The target is the glutamine amidotransferase subunit of aminodeoxychorismate synthase from Bacteroidota.

Target sequence: MRIAIIDNYDSFTYNLFHIVEQYCDNCIVMRNNHVDWDELDTCDRIIFSPGPGLPSEVKVMGEILNKYAGQKAILGVCLGMQYIAEYYGARIYNLPEIIHGIPKVTLVTKPSEILFKNLPDTFNSGRYHSWAVSREQFPNCLSITSTDENEVIMSIRHKELDLCGVQFHPESIMTERGNLILKNWILA

Starting minibinder sequence: GREEKMEEVREALERLVYDGGEVEDLKEAARRAAEELRDDEDAAMLHEVVRYMITFLERSNGVSRKILERFLEAYRILEEAVRAAQ

A model of the two together, with the target as the first chain:
Amino acid sequence: MRIAIIDNYDSFTYNLFHIVEQYCDNCIVMRNNHVDWDELDTCDRIIFSPGPGLPSEVKVMGEILNKYAGQKAILGVCLGMQYIAEYYGARIYNLPEIIHGIPKVTLVTKPSEILFKNLPDTFNSGRYHSWAVSREQFPNCLSITSTDENEVIMSIRHKELDLCGVQFHPESIMTERGNLILKNWILA
Amino acid sequence: GREEKMEEVREALERLVYDGGEVEDLKEAARRAAEELRDDEDAAMLHEVVRYMITFLERSNGVSRKILERFLEAYRILEEAVRAAQ
């Protein structure tokens, strides 16, 4: 199994890489401005990394979704989740308070979600974001699979395609069983 | 040791919030703390958070004082948690 991480210039991409490479034959990292399309085509699964800024600032994730949605499994982390959500018509809003640097509770709202197999229904997660996906006019093609205690969306899944995302950072040491979440996705 | 390095990072962050400090000073304090405490598992969360703060600050075209105060508050909470780990 080959997995590509599209790196959005995130400080924690190496943490994500080190976890992911434990569960696959080969994991490669491509910067979002230097995508090797021939090599990406050989990958089975794609991860959109966290990163700074807004989803609209990174066009290449849209090109990847245009080409590979429905053909390859795609996971978006933080910024990456926000991009997948926005690509399918969700709105992004600025949180009244920045969420960063303190473990926060995530509540599983869809028990059948494969990402959370063998996890408890509530768990601490690491979060580093000032934007969130809005519940207002949320796209019918996406499901919400977890939230925080204030109903902020923490994970999504496309109802028909192998596309999902998490707002929290599974690679953070603050995320309980974050390795298992990534393993569940990789081996699904 | 641990307390000295955590204090150096906190003080650099406090200067950034209140006294016109520079992101580069915070970056250097964080680098020294990460090196000296590299094997300190109790400090790992604190290092993670400071790296995020620095990345956020370097990407931003000016950061409001309210955001900087939130960073300082988060750091103080984790600092206390690290002290309580013993």
């Amino acid at each position: 199994m080959r997995i590509a991480i599209i790196d959005n210039y995130d400080s924690f991409t190496y943490n994500l890489f080190h976890i992911v490479e434990q569960y696959c034959d080969n994991c490669i990292v491509m910067r979002n401005n230097h995508v090797d399309w021939d090599e990406l085509d050989t990958c089975d699964r794609i991860i959109f990394s966290p990163g700074p800024g807004l989803p609209s600032e990174v066009k290449v994730m849209g090109e990847i979704l245009n080409k590979y949605a429905g053909q390859k499994a795609i996971l978006g982390v933080c910024l990456g989740m926000q991009y997948i959500a926005e690509y399918y018509g969700a709105r992004i809003y600025n949180l009244p308070e920045i969420i960063h640097g303190i473990p926060k509770v995530t509540l599983v709202t869809k028990p059948s979600e494969i990402l959370f197999k063998n996890l408890p229904d509530t768990f601490n997660s690491g979060r580093y974001h000032s934007w969130a996906v809005s519940r207002e006019q949320f796209p019918n093609c996406l499901s919400i699979t977890s939230t925080d205690e204030n109903e902020v969306i923490m994970s999504i899944r496309h109802k028909e395609l192998d596309l999902c995302g998490v707002q929290f950072h599974p690679e953070s040491i603050m995320t309980e069983r974050g390795n298992l979440i990534l393993k569940n996705w990789i081996l699904a | 040791g641990r307390e000295e390095k955590m204090e150096e990072v906190r003080e650099a962050l406090e200067r950034l919030v209140y006294d016109g400090g520079e992101v580069e000073d915070l970056k250097e304090a964080a680098r020294r703390a990460a090196e000296e405490l590299r094997d300190d598992e109790d400090a790992a969360m604190l290092h993670e958070v400071v790296r995020y703060m620095i990345t956020f600050l370097e990407r931003s075209n000016g950061v409001s004082r309210k955001i900087l105060e939130r960073f300082l508050e988060a750091y103080r909470i984790l600092e206390e948690a690290v002290r309580a780990a013993q």

Every structure and every effect on binding described here is computed rather than measured.

Step 1 tests Arg51→Val, and the variant is predicted to bind far less strongly than the starting design, our initial reference. In helix 3 of the binder, Arg51 hydrogen-bonds to the backbone of target Ser11 and rests against target Phe12. Valine's short side chain cannot donate that bond, which may contribute to the loss, though the variant cannot be placed reliably on the target.

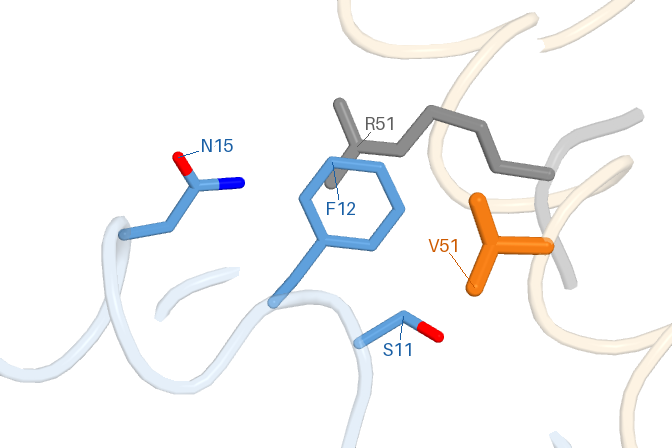
Arg51→Val beside target Ser11, Phe12 and Asn15, with the old side chain gray, the new one orange and target residues blue. These views use one predicted model apiece and draw its polar contacts as dashes; a bond that most other predictions lack is treated as absent in the text.

In step 2, the computed outcome of Ile67→Asp is a much more stable complex. Ile67, in helix 4, lies against target Ile98, whereas aspartate hydrogen-bonds to target His100, suggesting that a polar partner for this ring is worth more than the hydrophobic contact. Binder Phe56, Arg70 and Glu73 also gain contact with target His100, Ile98 and Ile102, respectively, while binder Arg51 leaves target Phe12. This variant becomes the reference.

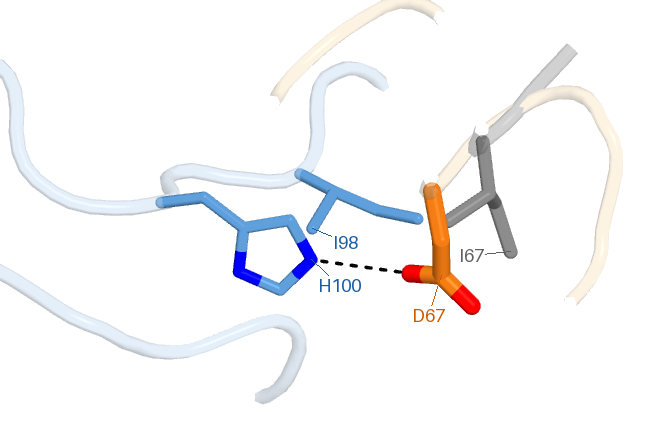
Ile67→Asp, shown with target Ile98 and His100.

Step 3 assesses Arg70→Asn + Phe71→Tyr, whose predicted binding is far weaker than that of the reference. In helix 4, Arg70 touches target Ile98 and His100, and Phe71 also meets His100. The variant has no dependable bound structure. Shortening one side chain or adding a hydroxyl to the other could disturb this patch, but their effects cannot be separated, and neither is kept.

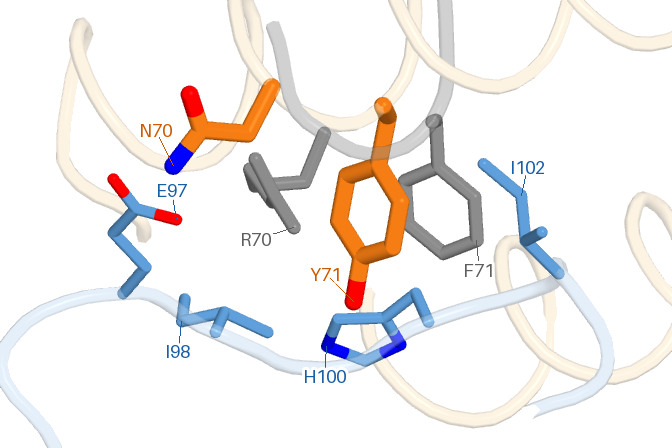
Arg70→Asn + Phe71→Tyr near target Glu97, Ile98, His100 and Ile102.

Ala44→Val, in step 4, is expected to leave the binder holding the target far less tightly. Ala44 in helix 3 only grazes target Ile173, and with valine no convincing binding arrangement emerges. There may be too little room for a branched side chain, or valine may suit the helix less well. Alanine stays.

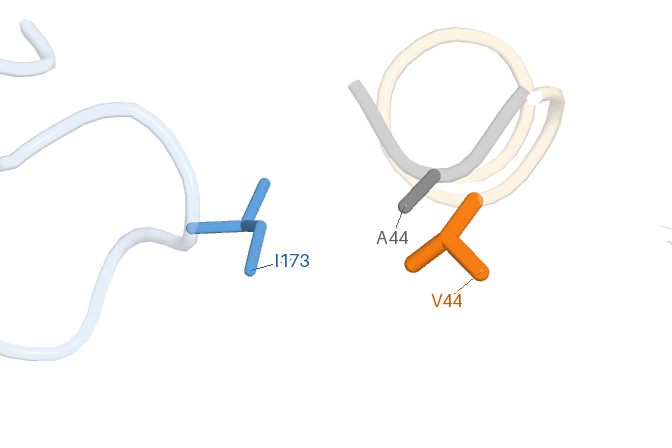
Ala44→Val near target Ile173, with the variant laid onto the reference's pose.

Step 5 brings Ala44→Leu + Asp67→Ile, and the computed verdict is strongly destabilizing for binding. The pair enlarges the side chain beside target Ile173 and removes the hydrogen-bonding partner of target His100, and the binder's placement becomes uncertain. Undoing step 2 could explain the loss by itself, so this says little about leucine. The reference is unchanged.

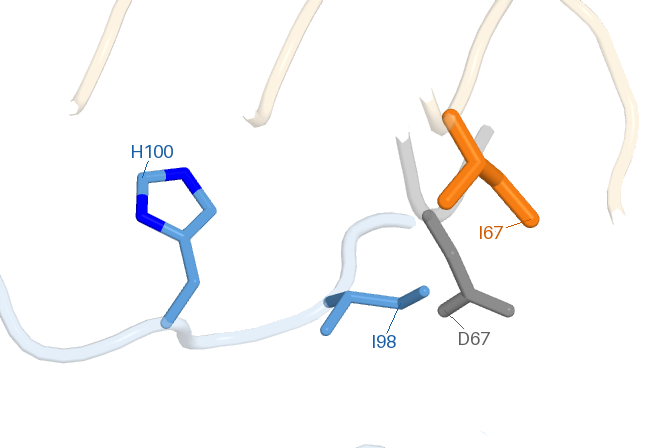
Asp67→Ile, shown with target Ile98 and His100.

Relative to the reference, Phe71→Trp + Glu73→Arg in step 6 makes the modelled interaction weaker. In helix 4, tryptophan retains phenylalanine's contact with target His100, while position 73 trades packing on target Ile102 for a salt bridge with target Glu97. Binder Met45 gains target Pro103, but binder Tyr52 and Phe56 lose His100, and binder Glu48 stops packing against target Ile173. The larger ring may crowd its aromatic neighbours, although neither mutation is tested alone. Both are dropped.

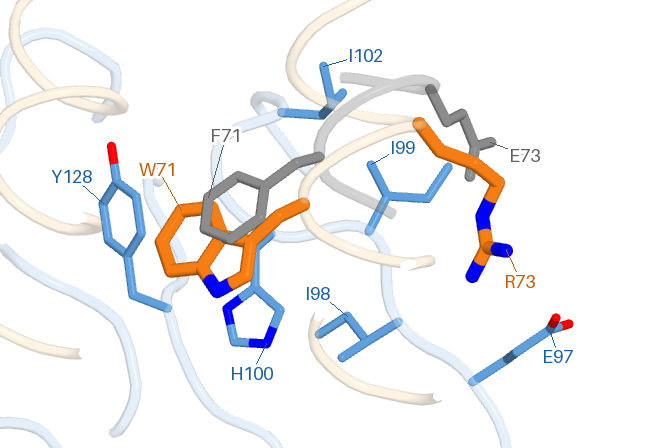
Phe71→Trp + Glu73→Arg among target residues including Glu97, His100 and Ile102.

Step 7 tests Phe56→Met + Glu73→Asn, and the variant is predicted to bind much less strongly than the reference. Phe56 in helix 3 meets target His100 and Glu73 in helix 4 meets target Ile102, but neither replacement holds a lasting contact. Among other shifts, binder Asp67 loses its bond to His100. New contacts from binder Arg51 and Arg70 to target Phe12 and Glu97 apparently do not compensate, and the pair is set aside.

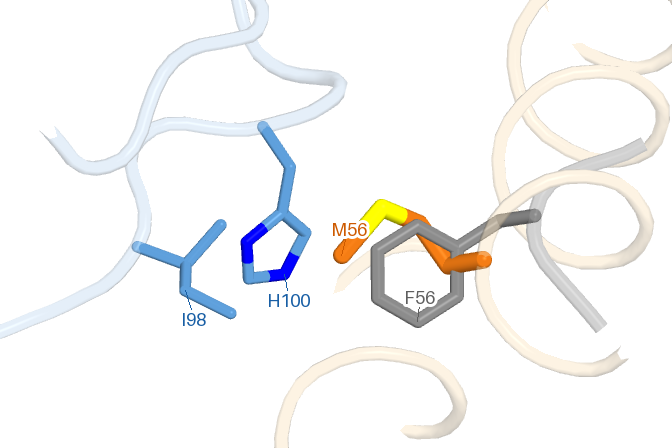
Phe56→Met beside target Ile98 and His100.

In step 8, the computed outcome of Thr55→Asn is a complex of about the same stability. Both side chains sit against target Ser11 from helix 3, so this polar spot seems to accept either small polar residue. The reference keeps threonine.

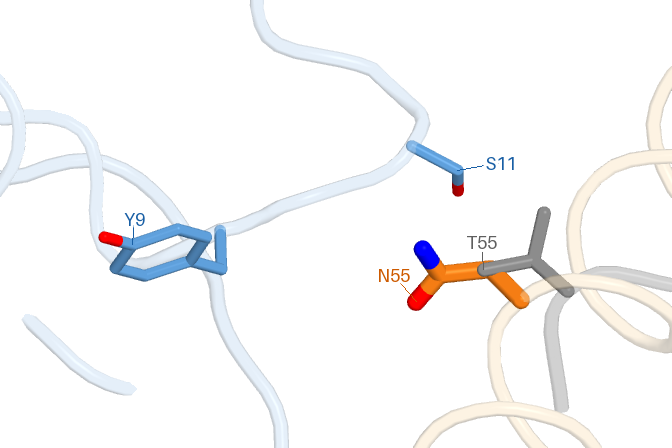
Thr55→Asn, shown with target Tyr9 and Ser11.

Step 9 assesses Met45→Leu, whose predicted binding is far weaker than that of the reference. From helix 3, either residue contacts the hydrophobic target pair Ile173 and Met174. The losses appear in helix 4, where Asp67 gives up its bond to target His100 and Glu73 leaves target Ile102. Branched leucine may seat the binder differently from flexible methionine, which is retained.

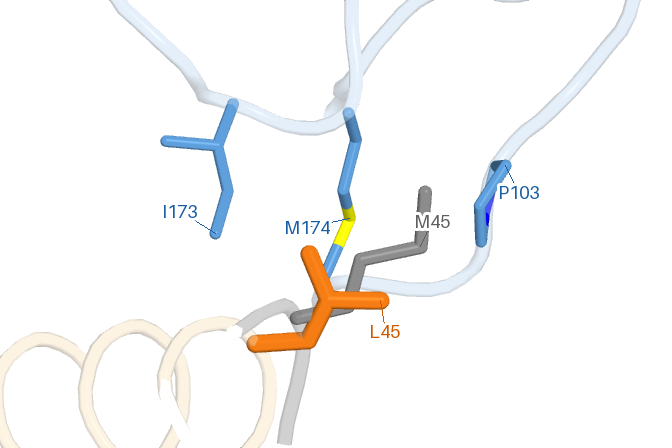
Met45→Leu near target Pro103, Ile173 and Met174.

Arg59→Phe, in step 10, is expected to loosen the binder's hold on the target. Arg59 in helix 3 lies against target Pro52 and hydrogen-bonds to the backbone of target Tyr9. Phenylalanine preserves the proline contact but has no side-chain donor, a plausible reason for the decline. Packing between binder Glu48 and target Ile173 also disappears. Arginine stays.

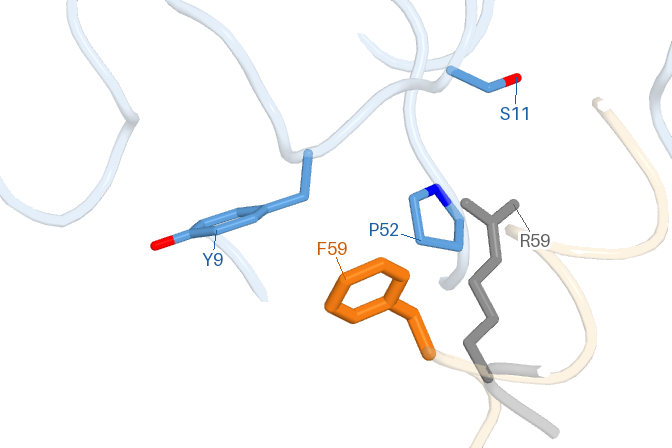
Arg59→Phe beside target Tyr9, Ser11 and Pro52.

Step 11 brings Val49→Ile, and the computed verdict is strongly destabilizing for binding. Val49 in helix 3 fits against target Gly101, whereas the larger isoleucine only brushes that glycine and target His100. Binder Asp67 shifts from its His100 bond to target Ile98, binder Arg70 swaps Ile98 for target Glu97, and binder Glu73 loses target Ile102. Glycine allows a close approach to the backbone, so an extra carbon may wedge the surfaces apart. Valine is kept.

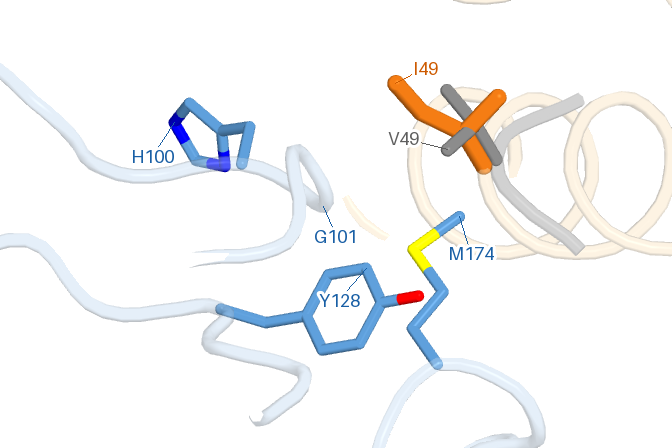
Val49→Ile among target His100, Gly101, Tyr128 and Met174.

Relative to the reference, Phe71→Met in step 12 makes the modelled interaction weaker. Methionine still touches target His100, but binder Phe56 and Asp67 move from that histidine to target Ile98, and binder Glu73 loses target Ile102. A rigid ring of phenylalanine's size may organize this patch better than a flexible chain does. The reference stands.

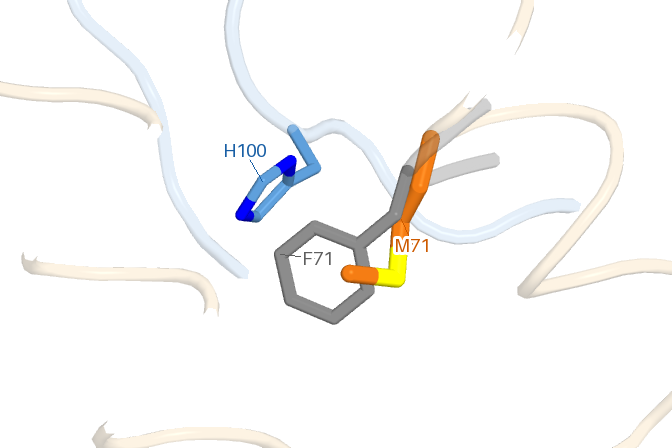
Phe71→Met next to target His100.

Step 13 tests Thr55→Asn + Leu78→Trp, and the variant is predicted to bind more strongly than the reference. Leu78 in helix 4 scarcely reaches target Gly101 and Met174. Tryptophan hydrogen-bonds to the Gly101 backbone and lays its broad ring against target Pro103 and Met174. Binder Ile77 also gains target Ile102, while binder Asn55 touches target Ser11 as threonine does. Since Thr55→Asn alone is about neutral, tryptophan probably supplies the gain. Binder Glu48 loses its packing on target Ile173 here too, so that contact seems dispensable. Both mutations enter the new reference.

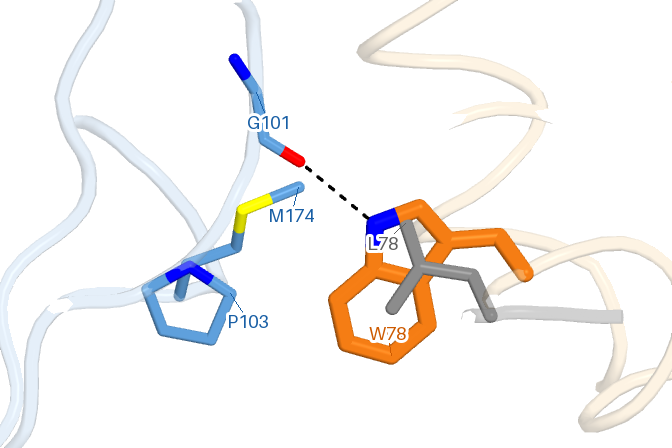
Leu78→Trp beside target Gly101, Pro103 and Met174.

In step 14, the computed outcome of Arg51→Tyr is a far less stable complex. Binder Arg51 now makes only a glancing contact with target Ser11, yet the tyrosine variant, like the valine one, has no trustworthy bound structure. The contacts do not explain so large a loss. Arginine is retained.

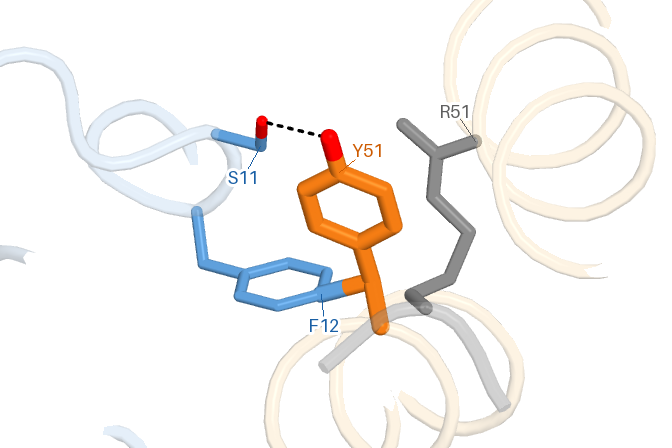
Arg51→Tyr near target Ser11 and Phe12.

Step 15 assesses Arg70→Ala, whose predicted binding is stronger than that of the reference. Despite its size, alanine keeps arginine's contacts with target Ile98 and His100. One turn away in helix 4, Lys66 now hydrogen-bonds to target Asn94 and the backbone of target Leu95, and leans on Ile98. Removing a long, positively charged neighbour may free the lysine to reach these partners. The mutation is carried forward.

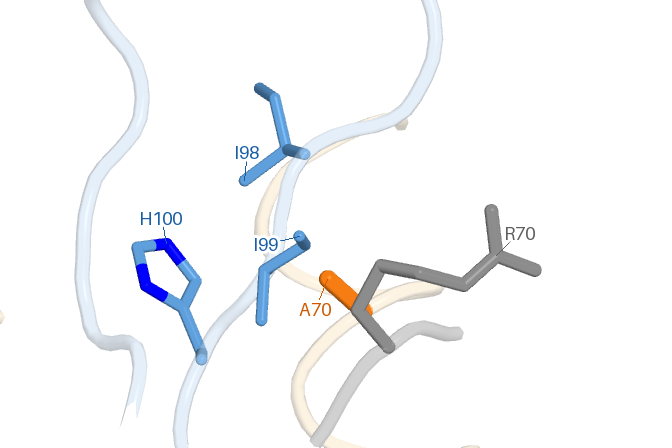
Arg70→Ala, shown with target Ile98, Ile99 and His100.

The best design overall carries Thr55→Asn + Ile67→Asp + Arg70→Ala + Leu78→Trp. It is predicted to bind far better than the starting design, and its interface is modelled with confidence.

Its sequence: GREEKMEEVREALERLVYDGGEVEDLKEAARRAAEELRDDEDAAMLHEVVRYMINFLERSNGVSRKDLEAFLEAYRIWEEAVRAAQ

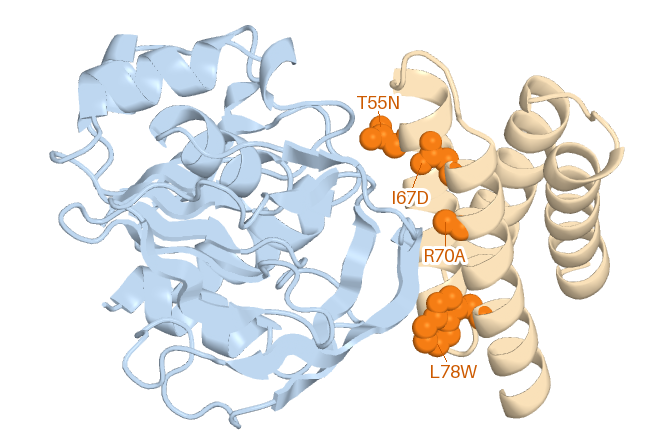
The whole final complex, with the target pale blue, the binder pale orange and side chains that differ from the start as orange spheres.

For this target, the predictions favor a binder that surrounds the strand residue His100 with both polar and aromatic groups. In the best design, binder Asp67 hydrogen-bonds to target His100 and Ser130, while binder Tyr52, Phe56 and Phe71 enclose the histidine, the tyrosine also bonding to it. Alongside, the predictions favor a compact valine at binder position 49 against target Gly101, flexible methionine at 45 against target Ile173 and Met174, and a large ring with a donor, tryptophan, at 78. Alanine is preferred to arginine at 70, apparently letting binder Lys66 extend the interface.

Binder Glu48 hydrogen-bonds to target Tyr128, Ser172 and the Ile173 backbone in both the starting and best designs, and binder Glu73, Ala74 and Ile77 cover target Ile102, though no step isolates these residues. Near the target loop bearing Tyr9 and Ser11, threonine or asparagine serves at binder position 55, and arginine fares best among the residues tried at 51 and 59.

The predictions disfavor isoleucine at binder position 67, methionine at 71, and even the conservative-looking Ala44→Val, Met45→Leu and Val49→Ile. Above all, they argue against side chains that keep their own contact while disturbing the network around target His100.